Nanobody design against a MoaD/ThiS family protein

Target, a MoaD/ThiS family protein from the Terrabacteria group: MNVRVYATLRPIVGGKEAQLTTGAGDTFRQMIEEMITRWPELKREFFDSNGELRSNIHIFLNGRDVRYLGGLDTTIPENADVCIFPPVGGGMPR

Starting nanobody (numbered sequentially, as is the target): QVQLVESGGGLVQAGGSLRLSCAASGSILRTRAAGWYRQAPGKQRELVAAITFKGVTNYADSVKGRFTLSRDNAKNTVYLQMNSLKPEDTAVYYCNVGLGDDYWGQGTQVTVSS

The predicted pose of the binder on its target:
Amino acid sequence: MNVRVYATLRPIVGGKEAQLTTGAGDTFRQMIEEMITRWPELKREFFDSNGELRSNIHIFLNGRDVRYLGGLDTTIPENADVCIFPPVGGGMPR
Amino acid sequence: QVQLVESGGGLVQAGGSLRLSCAASGSILRTRAAGWYRQAPGKQRELVAAITFKGVTNYADSVKGRFTLSRDNAKNTVYLQMNSLKPEDTAVYYCNVGLGDDYWGQGTQVTVSS
């Protein structure tokens, strides 16, 4: 499947989209694990030092944040529209 | 719960080979990514090699062409074949399953003498 990525994720994956072998019938956990396998720098973008998904990383399935579905255990449907937003501007005014 | 048991470490001369094994309890390797990290004294733990449940692989630049990661789902085991070993490969090698921090083995020492 293609996953659209934004902001600081783009230089890591080398473009606006990541083409993955993960797809329909798989989980978002498997999607994230493939992304981290191919681009290890994504681990720090997705997970904090305790190994928990960062609260300000957003994985959208058809416009809905997967946190409001089954989280990373959500099954990817056929023809899924998936995008990932990293934290942006969240450190201001620091 | 899920347990990971590494084996195959030891002392080897430079230029030699070792094969590390990581046996997982249950069937976790059928659905999760797995890999090997290593930590040398005074250094941070670094990724060596990883493989997804569908067989997509990645290797650290320092080991490309020398190390080969493979998976046997029937045995719930991941293997790291290490060839042309260098003293710089000396480290504790850790098996990992999941998103890098989900499941870890106890580690196996690899020592490459010059």

All structures and effects reported here came from computational prediction, and none was measured.

1. A33W with F53S was predicted to be highly unfavorable for binding, so the starting design remained the template. Binder Ala33 in CDR1 had sat against target Glu33 and hydrogen-bonded to it through the backbone, while Phe53 in CDR2 covered target Asp26 and Gln30. The variant could not be placed reliably. Tryptophan may have crowded the close approach to Glu33, although serine also removed an aromatic surface.

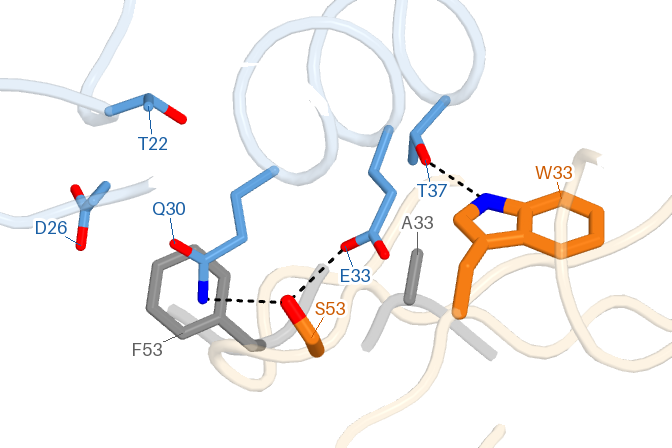
A33W and F53S near target Asp26, Gln30 and Glu33, with old side chains gray, new ones orange and target residues blue. Dashes in these pictures mark polar contacts in a single prediction; the text counts only contacts that most of the models share.

2. The predicted effect of T31S, T52E, F53T and T57A was strongly negative, and no dependable complex emerged. Binder Thr52 had rested on target Glu34 and Thr37, where a longer, acidic side chain would probably fit poorly. The other mutations trimmed binder residues beside target Gln30, Asp26 and Thr37, so the cause was not isolated.

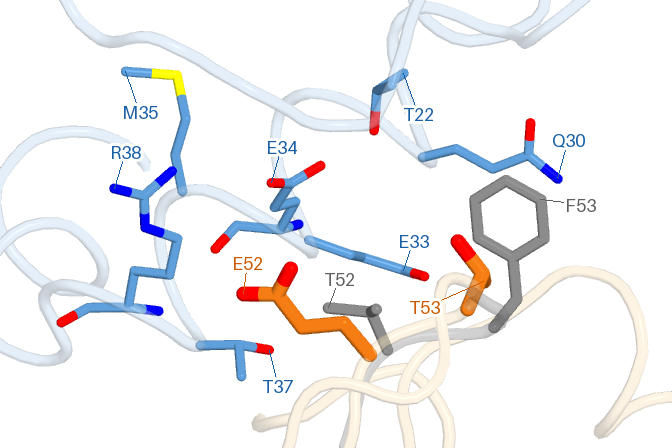
T52E and F53T overlaid on the template's pose, near target Gln30, Glu34 and Thr37.

3. The R32K, T52D, V56Q, G98K mutant was expected to bind far less avidly than the template, and its position on the target was uncertain. Binder Arg32 had formed a salt bridge with target Glu33, and Val56 had touched target Thr21 and Arg38. Lysine kept the charge at 32, but Asp52 brought an acid toward target Glu34, and Lys98 added bulk where glycine had skimmed target Glu33.

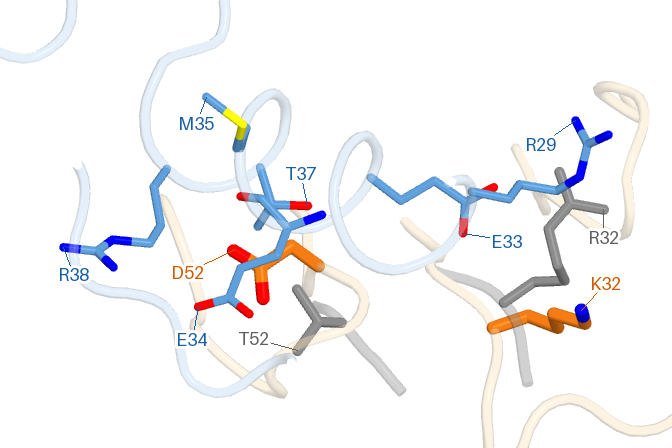
R32K and T52D overlaid on the template's pose, near target Arg29, Glu33 and Glu34.

4. K54N, L99V and G100Y together were predicted to favor binding, and this variant became the template. In CDR3, Gly100 had hardly reached the target, whereas Tyr100 hydrogen-bonded to target Arg29 and lay against Glu33 and Phe47. Binder Val99 kept leucine's contacts with target Glu33 and Ile36 but not Phe47. Binder Asn54 gave up lysine's salt bridge to target Asp26 and hydrogen bond to the Thr21 backbone. The new aromatic contact may have outweighed these losses.

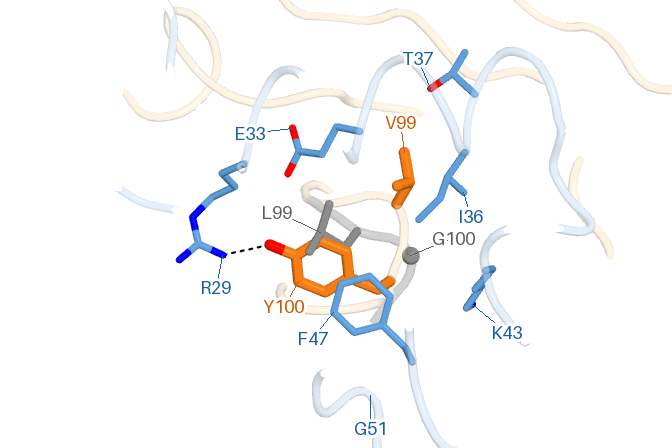
L99V and G100Y among target Arg29, Glu33, Ile36 and Phe47.

5. The computed effect of T31I, F53K, V99G and D101N was strongly negative, with no trustworthy binding mode. Glycine removed the binder side chain resting on target Glu33 and Ile36, plausibly costing a hydrophobic anchor. Binder Thr31 and Phe53, both beside target Gln30, changed as well, while Asp101 had no stable contact to lose.

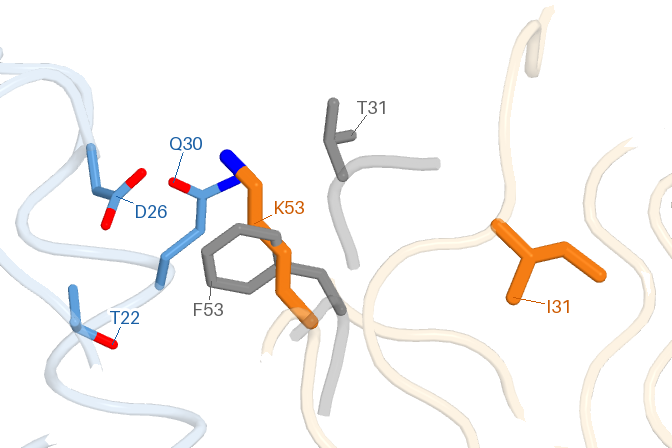
T31I and F53K overlaid on the template's pose, near target Asp26 and Gln30.

6. The T52E, N54Y, N58Y, G98L mutant was predicted to bind much more weakly than the template and could not be docked with confidence. Binder Asn58 had hydrogen-bonded to the backbone of target Thr37, a bond that tyrosine would be unlikely to reproduce. Glutamate again replaced the threonine facing target Glu34, and binder positions 54 and 98, previously marginal contacts, both grew larger.

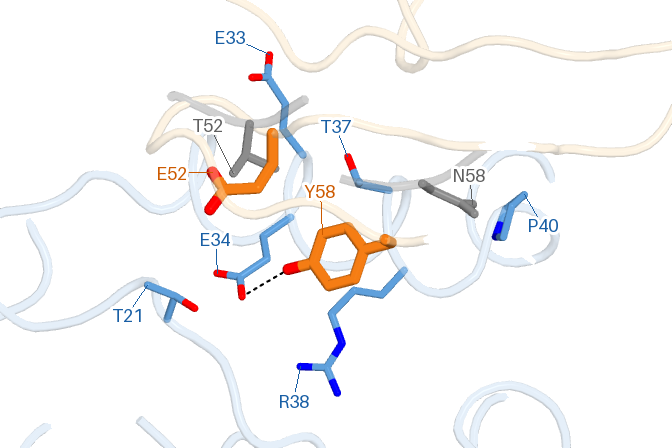
T52E and N58Y near target Glu34, Thr37 and Arg38.

7. F53K, N54K and Y100F were modelled as unfavorable for binding. Binder Lys54 restored the bonds to target Asp26 and Thr21, but Lys53 only brushed Asp26 and Gln30, which phenylalanine had covered. Binder Phe100 gained contact with target Ile32 and Ile36 while losing the hydroxyl that bonded to Arg29, and binder Asp101 came near the like-charged target Glu33. These mixed changes pointed to no single cause, but the recovered salt bridge was not enough.

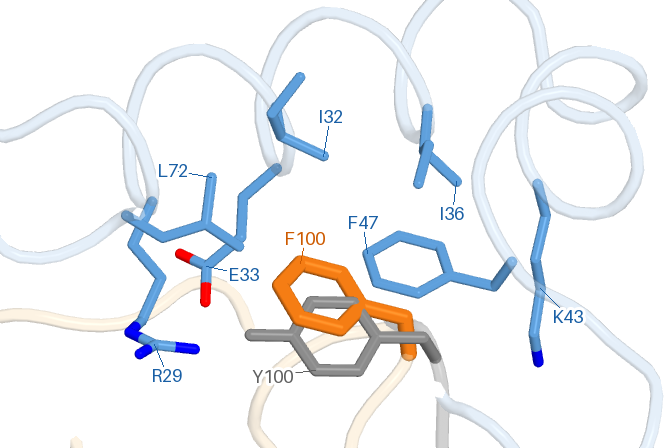
Y100F among target Arg29, Ile32, Glu33, Ile36 and Phe47.

8. The predicted effect of N54H with V99F was positive, and both were carried into the template. Where asparagine had made only glancing contact, binder His54 leaned on target Thr21 and hydrogen-bonded to Asp26. Binder Phe99 retained target Glu33 and Ile36, extended to Thr37 and added a backbone hydrogen bond with Lys43, suggesting that the ring filled this site better than valine. The gain came even though binder Phe53 drew away from target Asp26 and Gln30.

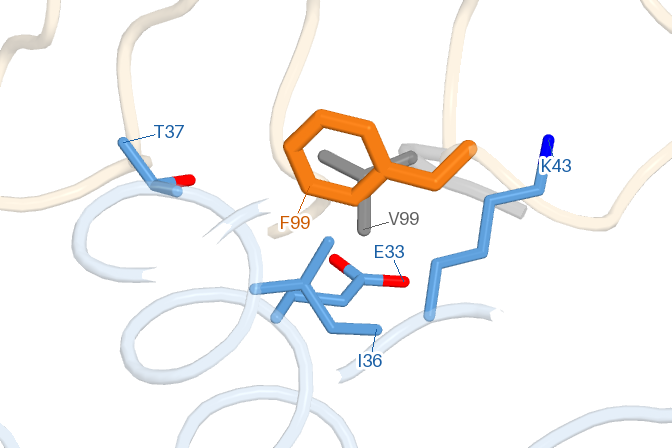
V99F against target Glu33, Ile36, Thr37 and Lys43.

9. The R32H, T57S, F99W, Y100R mutant was expected to bind less avidly than the template. Binder His32 exchanged arginine's salt bridge with target Glu33 for a hydrogen bond. Binder Arg100 bonded to the backbone of target Asn50, abandoning tyrosine's contacts with Arg29, Glu33 and Phe47. Binder Trp99 reached more of the target, including Phe47, and Ser57 remained peripheral. The losses around target Glu33 may have outweighed tryptophan's wider reach.

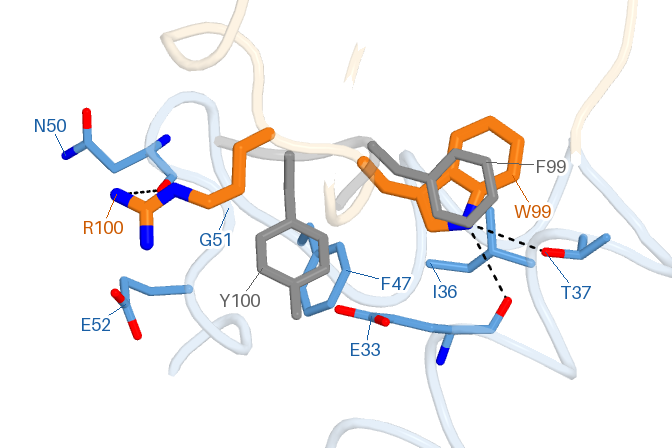
F99W and Y100R near target Glu33, Thr37, Phe47 and Asn50.

10. R30G, T31R, Y100A and D102G were computed to be favorable for binding, and all four entered the template. Binder Thr31 had simply touched target Gln30, whereas Arg31 hydrogen-bonded to it and formed a salt bridge with Asp26. Binder Ala100 lost tyrosine's hydrogen bonds but sat against target Lys43 and Phe47. Perhaps using the freed space, binder Asp101 paired with target Arg29 and touched Phe47, despite the nearby charge of Glu33. Binder positions 30 and 102 made no lasting contact before or after. The new salt bridges offered a plausible explanation, though no mutation was tested alone.

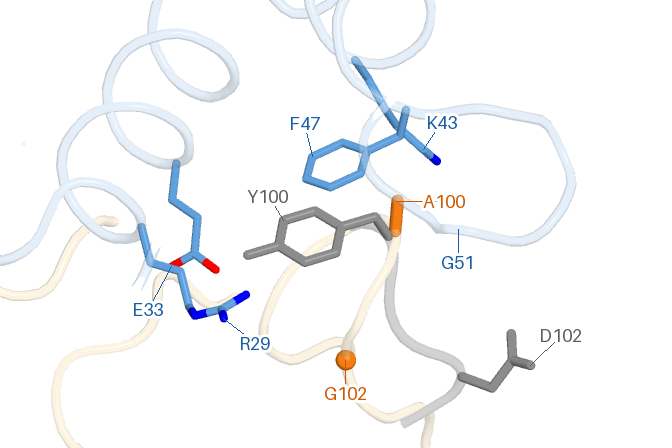
Y100A and D102G, with target Arg29, Glu33, Lys43 and Phe47.

11. The modelled effect of A50I, F53V, T57F and N58D was strongly negative, leaving no credible complex. Binder Ala50 and Thr57 had lightly flanked target Thr37, and larger replacements may have crowded it. Aspartate at 58 lacked the amide NH₂ with which asparagine probably bonded to that residue's backbone. Binder Phe53 had only grazed target Gln30.

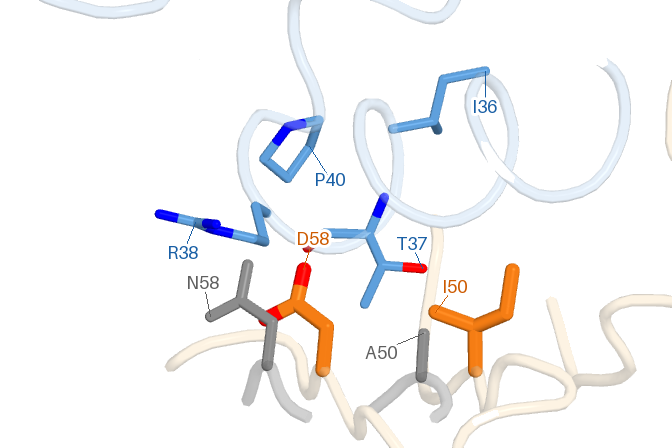
A50I and N58D near target Thr37, Arg38 and Pro40.

12. The I51L, H54R, V56R mutant was predicted to bind far less avidly than the template, and in a different orientation. Binder Arg54 met target Gly25 in place of histidine's partners, Thr21 and Asp26. Binder Arg56 left valine's site on target Glu34 and Arg38 for Thr21, Gly23 and Ala24, while the faint contact at binder position 51 moved from target Thr37 to Thr21. The long arginines may not have fitted the original arrangement.

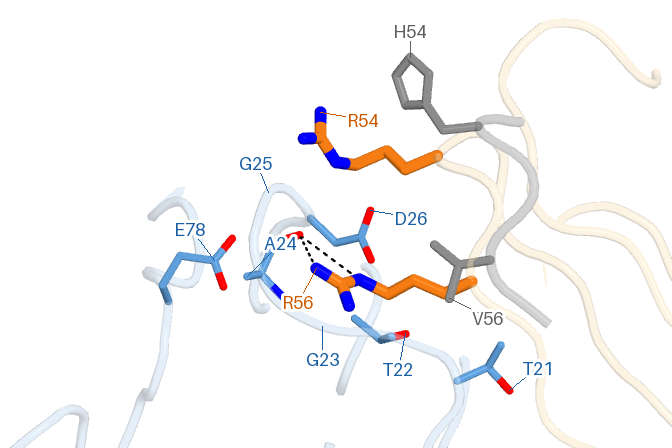
H54R and V56R near target Thr21, Gly23, Ala24 and Gly25, with the old binder overlaid on the new pose.

13. T52I, V56P and A100S were predicted to be highly unfavorable, and no reliable placement was found. Binder Ile52 added bulk against target Glu34 and Thr37, suggesting that size might matter here as well as charge. Proline could have distorted CDR2 where valine met target Glu34 and Arg38, and Ser100 put a polar group beside target Phe47.

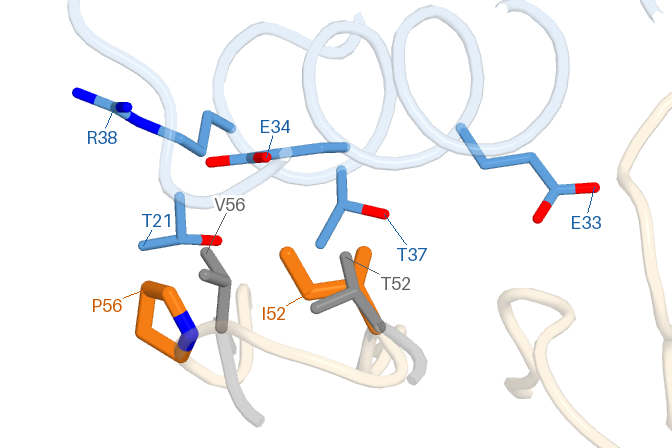
T52I and V56P near target Glu34, Thr37 and Arg38.

14. The expected effect of R31S, T52L, N58Y and F99W was strongly negative, and the complex was poorly defined. Serine was too short to keep binder Arg31's salt bridge to target Asp26. The other mutations enlarged three binder residues that all touched target Thr37, possibly overfilling that surface.

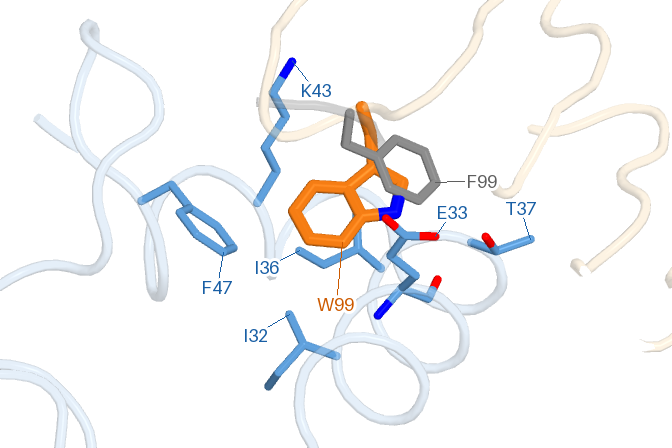
F99W near target Glu33, Ile36, Thr37 and Phe47.

15. The R32L, A50S, F99S, D101N mutant was computed to bind much less avidly than the template, without a convincing pose. It removed the charges pairing binder Arg32 with target Glu33 and binder Asp101 with target Arg29. It also stripped the aromatic ring from target Ile36 and Thr37. Any of these losses seemed likelier to matter than the small change at binder position 50.

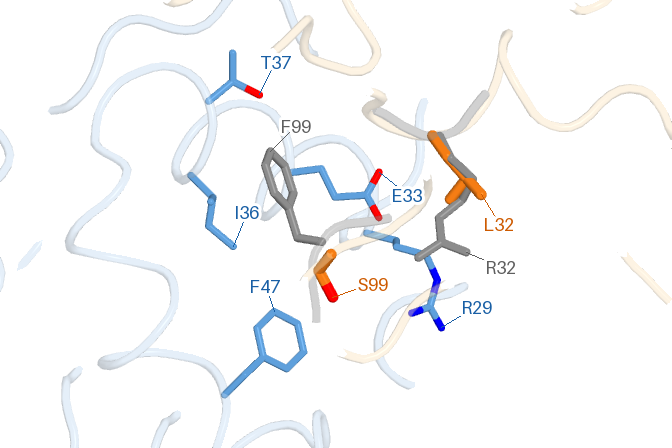
R32L and F99S overlaid on the template's pose, near target Arg29, Glu33 and Ile36.

16. V56T with F99W was predicted to be highly unfavorable for binding. Binder Thr56 kept valine's contact with target Arg38 but lost Glu34. Binder Trp99 touched the same target residues as phenylalanine, and binder Asp101 slipped off target Phe47. These modest changes did not explain so large a drop.

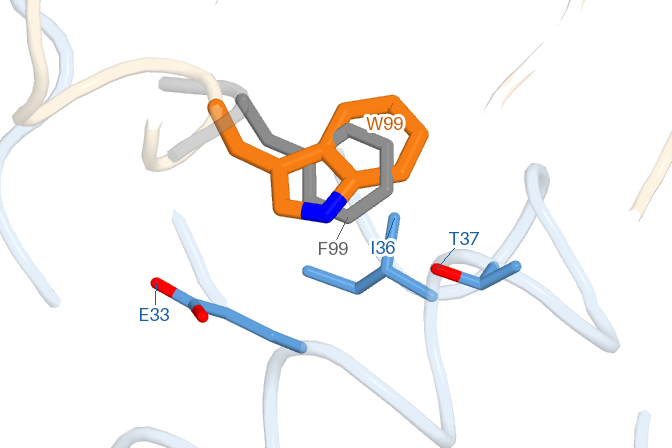
F99W against target Glu33, Ile36 and Thr37.

The best design was variant 10, which carried R30G, T31R, K54H, L99F, G100A and D102G relative to the start. It was predicted to bind far better than the starting nanobody, with a confidently modelled interface.

Final sequence: QVQLVESGGGLVQAGGSLRLSCAASGSILGRRAAGWYRQAPGKQRELVAAITFHGVTNYADSVKGRFTLSRDNAKNTVYLQMNSLKPEDTAVYYCNVGFADGYWGQGTQVTVSS

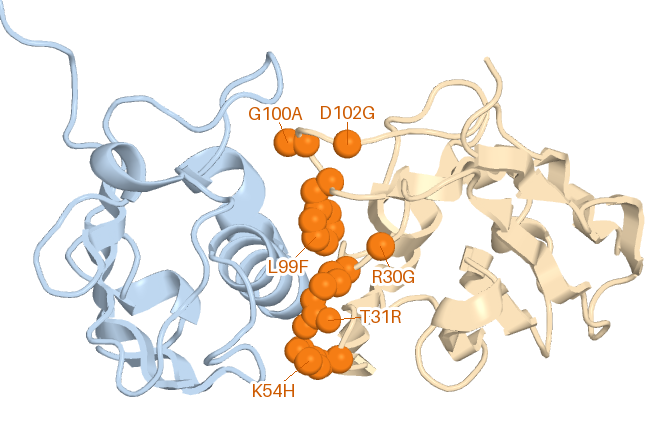
The final complex, with the target pale blue, the binder pale orange and side chains that differ from the start as orange spheres.

The predictions favored a binder that covered the target helix from Arg29 to Arg38 and matched the charges along it. Binder Arg31 paired with target Asp26, Arg32 with target Glu33, and Asp101 with target Arg29, while binder His54 added a hydrogen bond to Asp26. Binder position 99 favored a hydrophobic side chain against target Ile36 and Thr37, with phenylalanine in the best designs. Binder position 100, beside target Phe47, accommodated tyrosine or alanine, the latter alongside the Asp101 salt bridge.

Elsewhere the predictions favored compact, uncharged binder residues: Ala33 against target Glu33, Thr52 and Val56 beside target Glu34, and Asn58 bonded to the target Thr37 backbone. Every variant that altered these four fared far worse. The predictions also argued against acids or extra bulk at binder position 52, against glycine, serine or tryptophan at 99, and against replacing Arg32. Because mutations were always tested in groups, these single-position preferences remained inferences.